Target, DNA mismatch repair protein MutT from Mycoplasmopsis felis (possibly one domain of it): MEDVFFEGQNGTKFKYRVSIIIKNKNKILIASDPWSNYWYLPGGKVNLSESINNAIKRELKEELDLDVKLIKKHWLVESSFFNEFNKKQYHELSIIASVIPKNKEIFEKQEIITNINGHKLTLKWININELNQINFHPKFLVSKLKRKLPENVEVFTDFN

Starting design, an 87-residue minibinder: MPDDDDAPFPFRLDDADEMPEILAEGAANFLELVRRSGLYTPENLAGIAAALRLSRKPGAEYTDEDVASVVAAYRAFRRLLNRVRRQ

Predicted complex (target, then binder):
Amino acid sequence: MEDVFFEGQNGTKFKYRVSIIIKNKNKILIASDPWSNYWYLPGGKVNLSESINNAIKRELKEELDLDVKLIKKHWLVESSFFNEFNKKQYHELSIIASVIPKNKEIFEKQEIITNINGHKLTLKWININELNQINFHPKFLVSKLKRKLPENVEVFTDFN
Amino acid sequence: MPDDDDAPFPFRLDDADEMPEILAEGAANFLELVRRSGLYTPENLAGIAAALRLSRKPGAEYTDEDVASVVAAYRAFRRLLNRVRRQ
Repeated sequence: MEDVFFEGQNGTKFKYRVSIIIKNKNKILIASDPWSNYWYLPGGKVNLSESINNAIKRELKEELDLDVKLIKKHWLVESSFFNEFNKKQYHELSIIASVIPKNKEIFEKQEIITNINGHKLTLKWININELNQINFHPKFLVSKLKRKLPENVEVFTDFN
Repeated sequence: MPDDDDAPFPFRLDDADEMPEILAEGAANFLELVRRSGLYTPENLAGIAAALRLSRKPGAEYTDEDVASVVAAYRAFRRLLNRVRRQ
């Protein structure tokens, strides 16, 4: 199965992903990996011919063995950024959605370490009020998570 | 002046399939920055060694430690370079 990816003639790379909010009271689940220098919402790239809901279900099953009752979409984030490490411009669309898990075992461990294709993914629960104390992205979401999530999808633009 | 440590960087596990290309590009960029600046310092040696090792690997084999080492060295070197330019 092939994810959505392509590179423009000038080397600009396109990415399309889902980012998933999982709440337990005042806490959310966040992720990090060995090559990122920040915390982010768990999720992953959307495959060709795959719906957003199916991408969310697949990513949660693969990464966490988690089944979900309900999926609600809240933001479409469009972003553009230059990566100084590899000198490439990126254009990204990210869908931010929340889910209600079917099973409560996910809430029982403060930290989850899993292996994705030989690479370490670390997930942990954090109090939403503490997100501003860590390097969490996207930054706009820190304040938004303290409030009721939008009932309808809102577009957020993060260019430059 | 903003601290470069807060800048979003560089990759998530989503990029695993592209990581060999990303590492080759990043290692090459890091080695060129060292060459142009002339900043061959003891604290750069581990980063230079890691970048040289990874720039020589044909194909896809890498470890999380390889990625973390090159990324950390690149970031440390960028901070050093920025301090020198400010002086």

The site on the target had a basic patch (Lys15, Arg17, Lys45) and exposed aromatic residues on loops (Trp35, Phe85, His119). The starting binder laid a long loop across it, with helices 1 and 3 alongside. All structures and binding effects here, however plausible, were computed and never measured.

The first round tried p.Leu23Glu in helix 1, where the binder's leucine had no steady target contact. The predicted call was a large loss of binding. No reliable pose emerged, so new contacts could not be read. Possibly a charge was poorly tolerated near the target's Phe85.

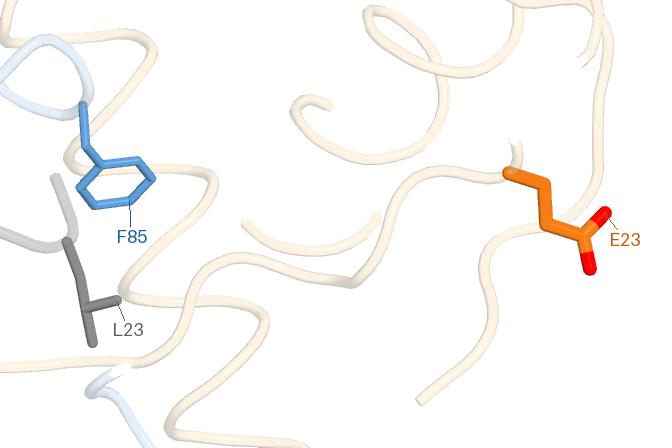
Superimposed view of p.Leu23Glu near target Phe85, with the old side chain in gray, the new one in orange and the target's residues in blue. Throughout, dashed lines are the polar contacts of just the one model drawn; some don't hold up in repeat predictions, and the text doesn't count them.

Round 2 made p.Ala60Arg, at a binder loop position without a steady partner. Compared with the starting design, the variant showed a predicted gain in affinity, and it became the current lead. Arg60 only grazed the target's Asn117. Elsewhere, binder Phe9 picked up target Trp35, Leu23 settled on Phe85 and Asp15 paired with Arg17, while Arg12 lost its salt bridge to Glu92. The benefit may have come indirectly, through that rearrangement.

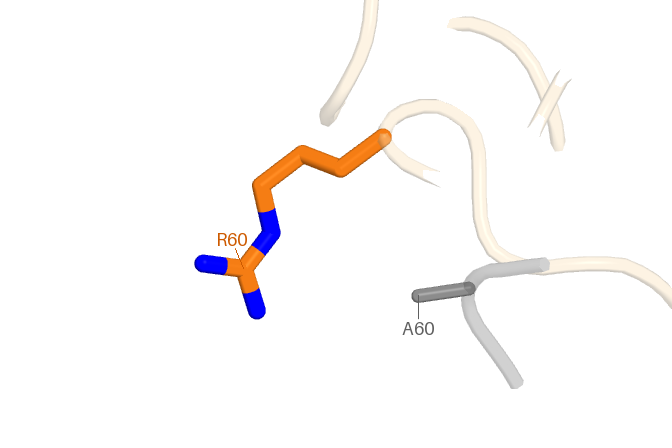
Superimposed view of p.Ala60Arg, with no target residue close enough to draw.

In round 3, p.Phe11Pro replaced a ring in the binder's long loop that rested on target Asn83 and Tyr90. The modelled outcome was a strongly destabilized complex. Pro11 only brushed Trp35, the pose shifted, and binder Asp15 lost target Arg17. Proline both removes the aromatic surface and restricts the backbone, and either could have unseated the loop.

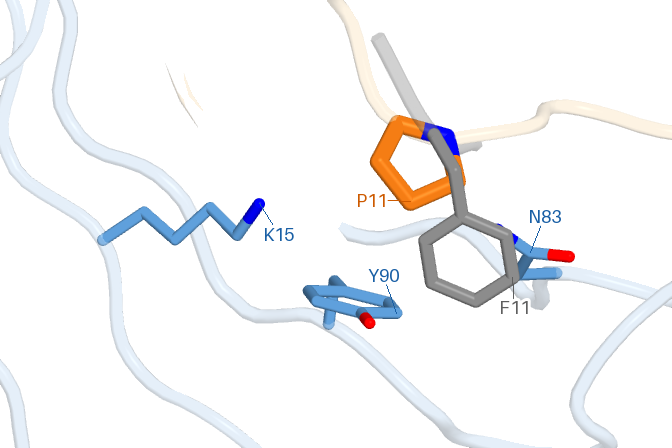
Close-up of p.Phe11Pro with target Lys15, Asn83 and Tyr90.

Next came p.Ala27Asp in helix 1, where the alanine made only glancing contact with target Phe85. The variant's affinity was estimated to be far lower than the current lead's. Its placement on the target was uncertain. Aspartate is a poor helix former and costly to bury, so the damage may have been to the binder's own fold.

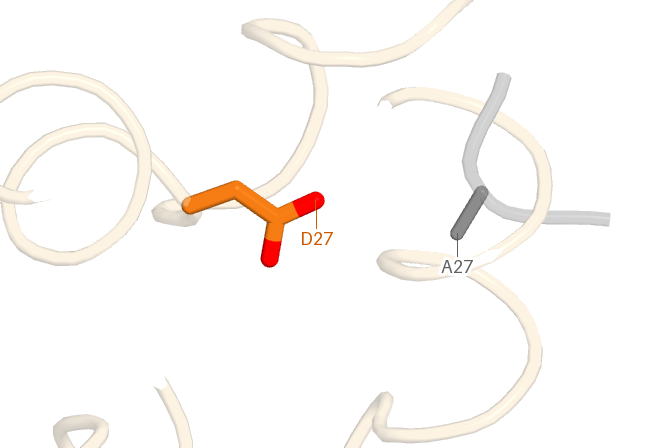
Superimposed view of p.Ala27Asp, with no target residue in drawing range.

Round 5 tested p.Ala7Asp, early in the binder's long loop, where the alanine had no lasting target contact. Under this mutation, predicted affinity went down sharply. There was no dependable pose to explain why. One guess is that extending a run of aspartates put too much negative charge near the target's Glu84.

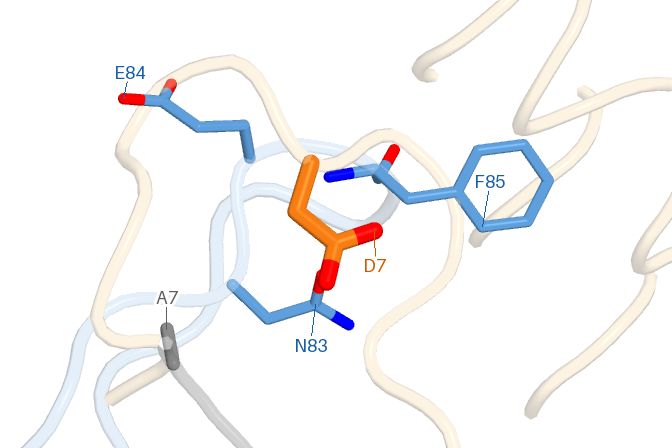
Superimposed view of p.Ala7Asp with target Asn83, Glu84 and Phe85.

Round 6 brought p.Arg85Ile, near the end of helix 3, where the binder's arginine formed a salt bridge with target Glu84. The prediction marked it as strongly affinity-reducing. The variant had no well-defined position on the target. Isoleucine cannot pair with a carboxylate, so the mutation probably removed a tether for this end of the helix.

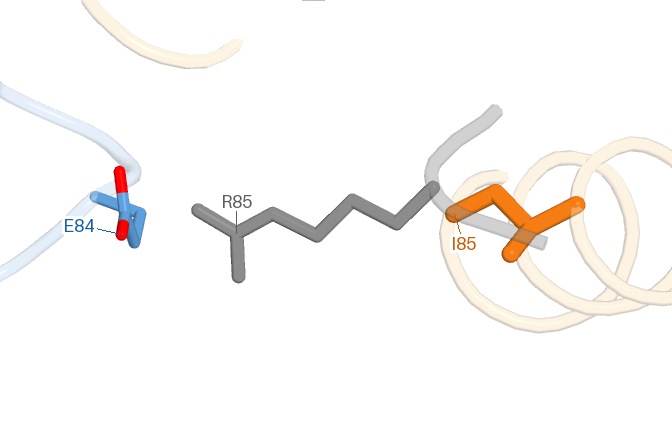
Superimposed view of p.Arg85Ile with target Glu84.

Round 7 looked at p.Leu39Glu, in a binder loop where the leucine made no steady target contact. The predicted call was enhanced binding, and the variant took over as the current lead, keeping Arg60. Glu39 found no partner either, so contacts did not explain the gain. If the position is exposed, a polar side chain may simply suit it better.

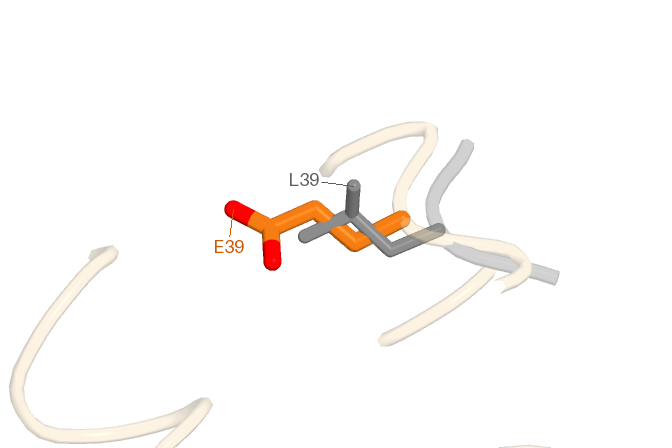
Close-up of p.Leu39Glu, with no target residue near enough to show.

In round 8, p.Arg56Gly changed a helix 2 residue that had no regular contact with the target. Relative to the current lead, the binder showed a computed loss of affinity. Gly56 also stayed clear of the target, while binder Pro10 came off target Phe81. Glycine tends to loosen helices, which could have weakened the scaffold behind the interface.

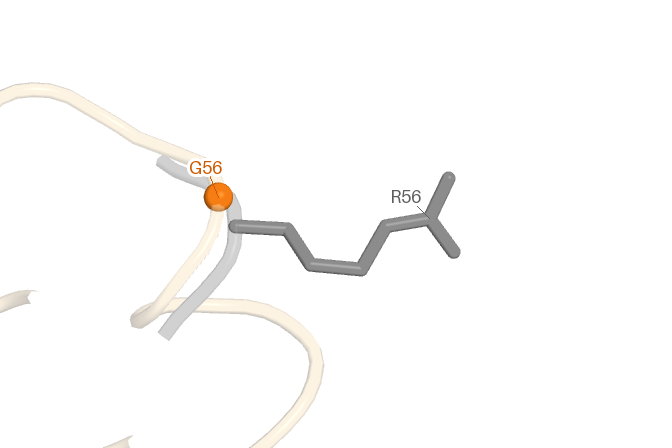
Close-up of p.Arg56Gly, with no target residue close enough to draw.

Round 9 tried p.Val67Leu in helix 3, where the valine sat against target Pro34 and Trp35. In the model, this destabilized the complex. Leu67 kept both partners and added His119 and a backbone hydrogen bond to Trp35, but binder Leu13 lost target Ile116. The larger side chain may have made its contacts at the expense of the neighboring loop's fit.

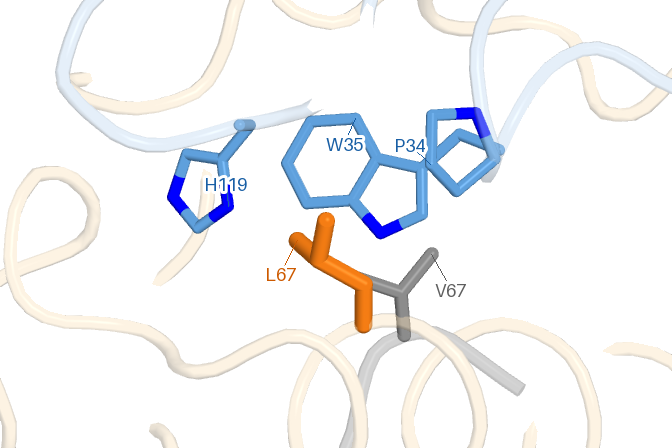
Close-up of p.Val67Leu with target Pro34, Trp35 and His119.

Then came p.Glu18Ser in helix 1. The binder's glutamate had paired with target Lys45 and lain against Phe5, though it was also close to the like charge of Asp3. The variant's affinity was estimated to be lower than the current lead's. Ser18 hardly reached Lys45, and the salt bridge from binder Asp15 to target Arg17 went too. The glutamate's reach and charge apparently outweighed any repulsion from Asp3.

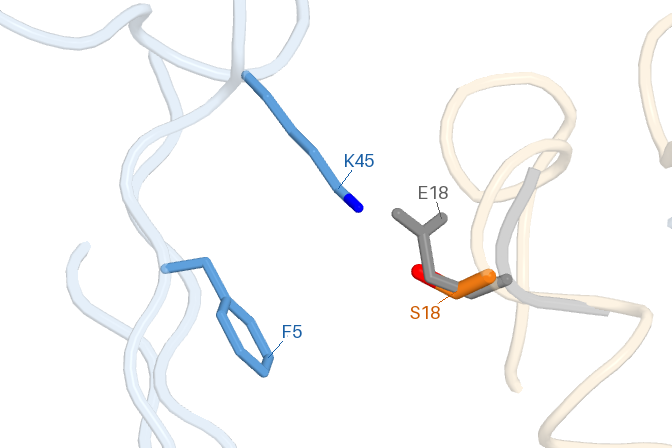
Close-up of p.Glu18Ser with target Phe5 and Lys45.

Round 11 combined p.Asp15Trp and p.Ile22Phe. The loop aspartate had formed salt bridges with target Lys15, Arg17 and Lys45, and the helix 1 isoleucine had rested on Phe85 and Asn86. With both mutations, predicted affinity fell steeply. Trp15 lay against Lys15 and Tyr90, and Phe22 kept the isoleucine's partners. Leaving the basic patch without this acid seemed the likelier cause, although neither mutation was tested alone.

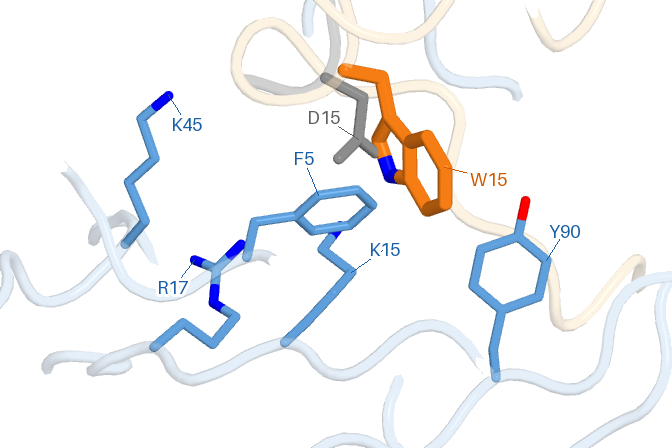
Close-up of p.Asp15Trp with target Phe5, Lys15, Arg17, Lys45 and Tyr90.

Round 12 made p.Ala49Arg in helix 2, where the alanine had no steady partner on the target. It was predicted to be roughly affinity-neutral, and the current lead stayed. Arg49 gained no partner, so it probably faced solvent. Binder Pro10 and Arg12 lost their packing on target Phe81 and Tyr38, at little apparent cost.

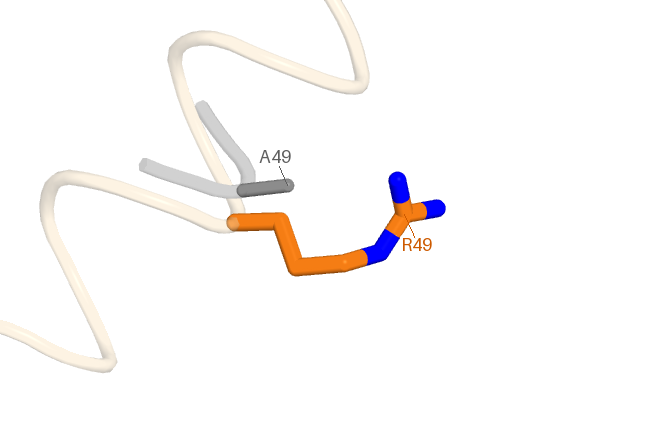
Close-up of p.Ala49Arg, with no target residue in drawing range.

Round 13 looked at p.Ala16Ile together with p.Gly47Ala. Binder Ala16, in helix 1, had touched target Trp35, while Gly47, in helix 2, had no steady contact. The predicted call was improved binding, and both mutations joined Arg60 and Glu39 in the current lead. Ile16 reached Asn117 as well as Trp35, and Ala47 stayed off the target. Binder Leu13 gained packing on Pro34 and a backbone hydrogen bond to Asn117, and Asp64 bonded to His119, though Tyr62 left Trp35. Isoleucine may have filled space beside the tryptophan while alanine steadied its helix, but the credit could not be divided.

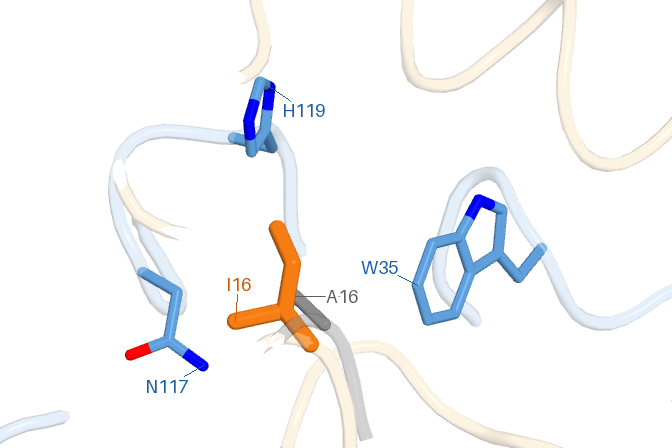
Close-up of p.Ala16Ile with target Trp35, Asn117 and His119.

Round 14 followed with p.Ile16Met, replacing that isoleucine against target Trp35 and Asn117. Next to the current lead, the variant showed a predicted loss of affinity. Met16 kept Trp35 but traded Asn117 for His119, and binder Leu13 and Val67 lost their backbone hydrogen bonds to Asn117 and Trp35. A compact, branched side chain seemed to fit here better than a long, flexible one.

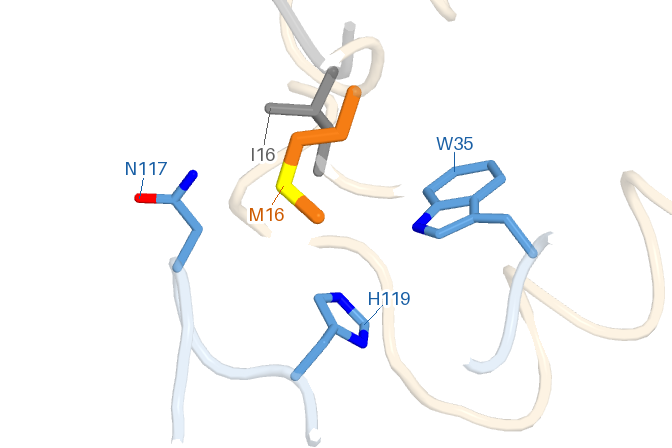
Close-up of p.Ile16Met with target Trp35, Asn117 and His119.

In round 15, p.Gly26Glu changed a helix 1 glycine that just skimmed target Phe85 and Asn86. The computed outcome was a much less stable complex. Glu26 packed on both and hydrogen-bonded to Asn83, but binder Ile22 and Leu23 came away from Phe85, and Ile22 from Asn86 too. The glycine had probably left room for the helix to lie close, and the glutamate wedged it off.

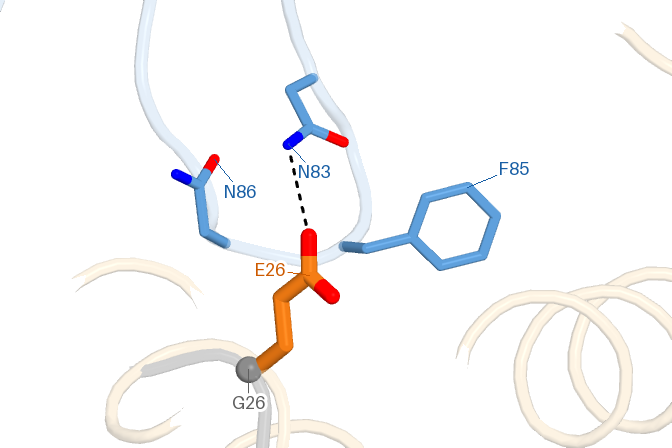
Close-up of p.Gly26Glu with target Asn83, Phe85 and Asn86.

Round 16 tested p.Tyr62Trp, at a binder loop residue linked to target His119 by a backbone hydrogen bond. This variant's affinity was estimated to be below the current lead's. Trp62 packed on Trp35 and lost that bond. Despite some new contacts elsewhere, binder Asp64 also let go of His119, and Leu13 of Pro34 and Asn117. The bigger ring probably disturbed an already well-fitted corner.

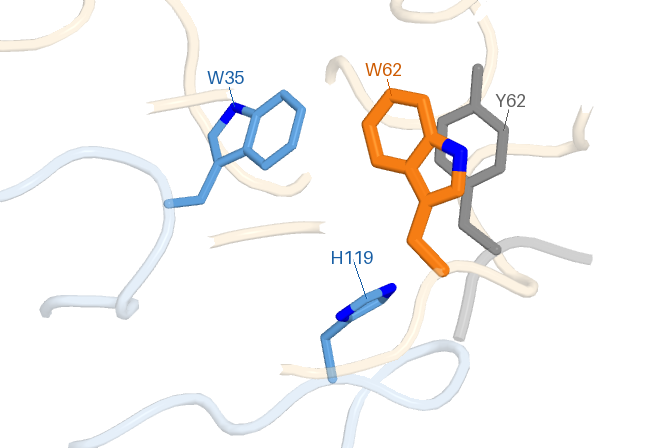
Close-up of p.Tyr62Trp with target Trp35 and His119.

Round 17 paired p.Arg75Met with p.Arg78Tyr in helix 3, where the arginines had lightly touched target Asn37 and Glu84, respectively. Under the pair, predicted affinity dropped a long way. No trustworthy pose came out, and neither mutation could be singled out. Losing two positive charges may have weakened the attraction to Glu84 or upset the charge balance of an acid-rich binder.

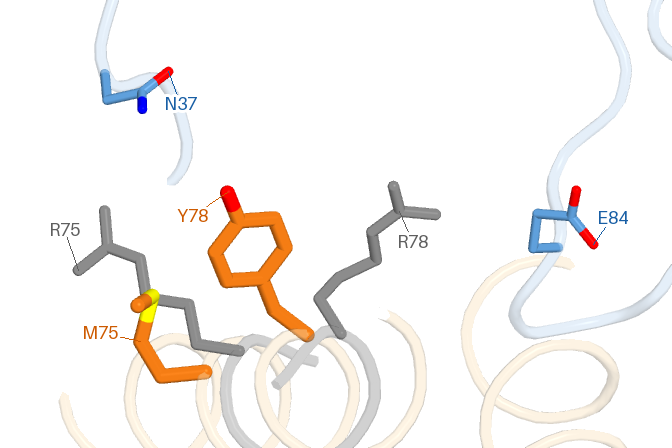
Superimposed view of p.Arg75Met and p.Arg78Tyr with target Asn37 and Glu84.

Round 18 tried p.Pro8Leu in the binder's long loop, where the proline lay on target Tyr38. The prediction classed it as about affinity-neutral, so it was not kept. Leu8 held on to Tyr38 and added His137, which suggested that extra hydrophobic contact at this edge was worth little.

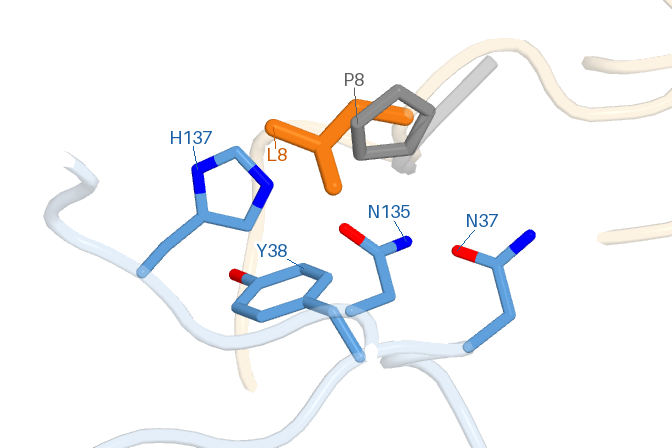
Close-up of p.Pro8Leu with target Asn37, Tyr38, Asn135 and His137.

The best design overall was therefore the one from round 13, carrying p.Ala16Ile, p.Leu39Glu, p.Gly47Ala and p.Ala60Arg. It was predicted to bind far better than the start, with a confidently modelled interface.

Final design: MPDDDDAPFPFRLDDIDEMPEILAEGAANFLELVRRSGEYTPENLAAIAAALRLSRKPGREYTDEDVASVVAAYRAFRRLLNRVRRQ

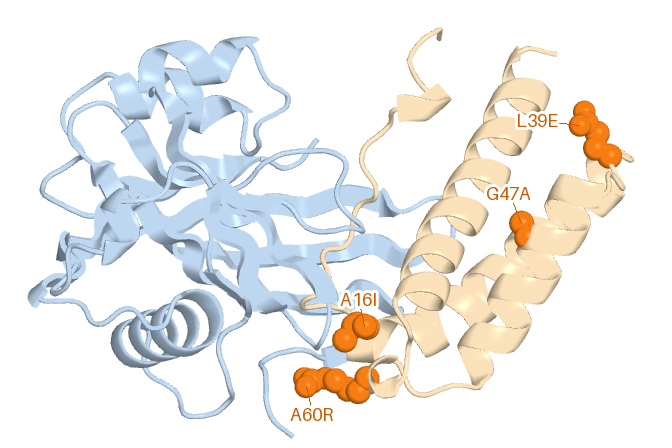
The whole final complex, with the target in pale blue, the binder in pale orange and the side chains that differ from the start as orange spheres.

For this target, the predictions favored acidic side chains facing the basic patch: binder Asp14, Asp15 and Glu18 against target Lys15, Arg17 and Lys45. They favored a hydrophobic cluster around target Trp35, made of binder Phe9, Leu13, Ile16, Met19 and Val67, with hydrogen bonds from Tyr62 and Asp64 to target His119 alongside. Fit mattered there, since isoleucine did better than methionine at 16, valine than leucine at 67, and tyrosine than tryptophan at 62.

Across the site, the models preferred the ring of binder Phe11 on target Asn83 and Tyr90, and nonpolar Ile22 and Leu23 on target Phe85, with small residues at 26 and 27. Target Glu84 was best met by binder Arg85, with the other arginines at 75 and 78 left in place. The things to avoid were acids at binder positions 7, 23, 26 and 27, proline at 11, glycine at 56, and giving up a salt bridge for a nonpolar contact. New contacts often failed to raise predicted affinity when they displaced existing ones, while positions with little or no target contact, such as 39 and 60, could still improve it.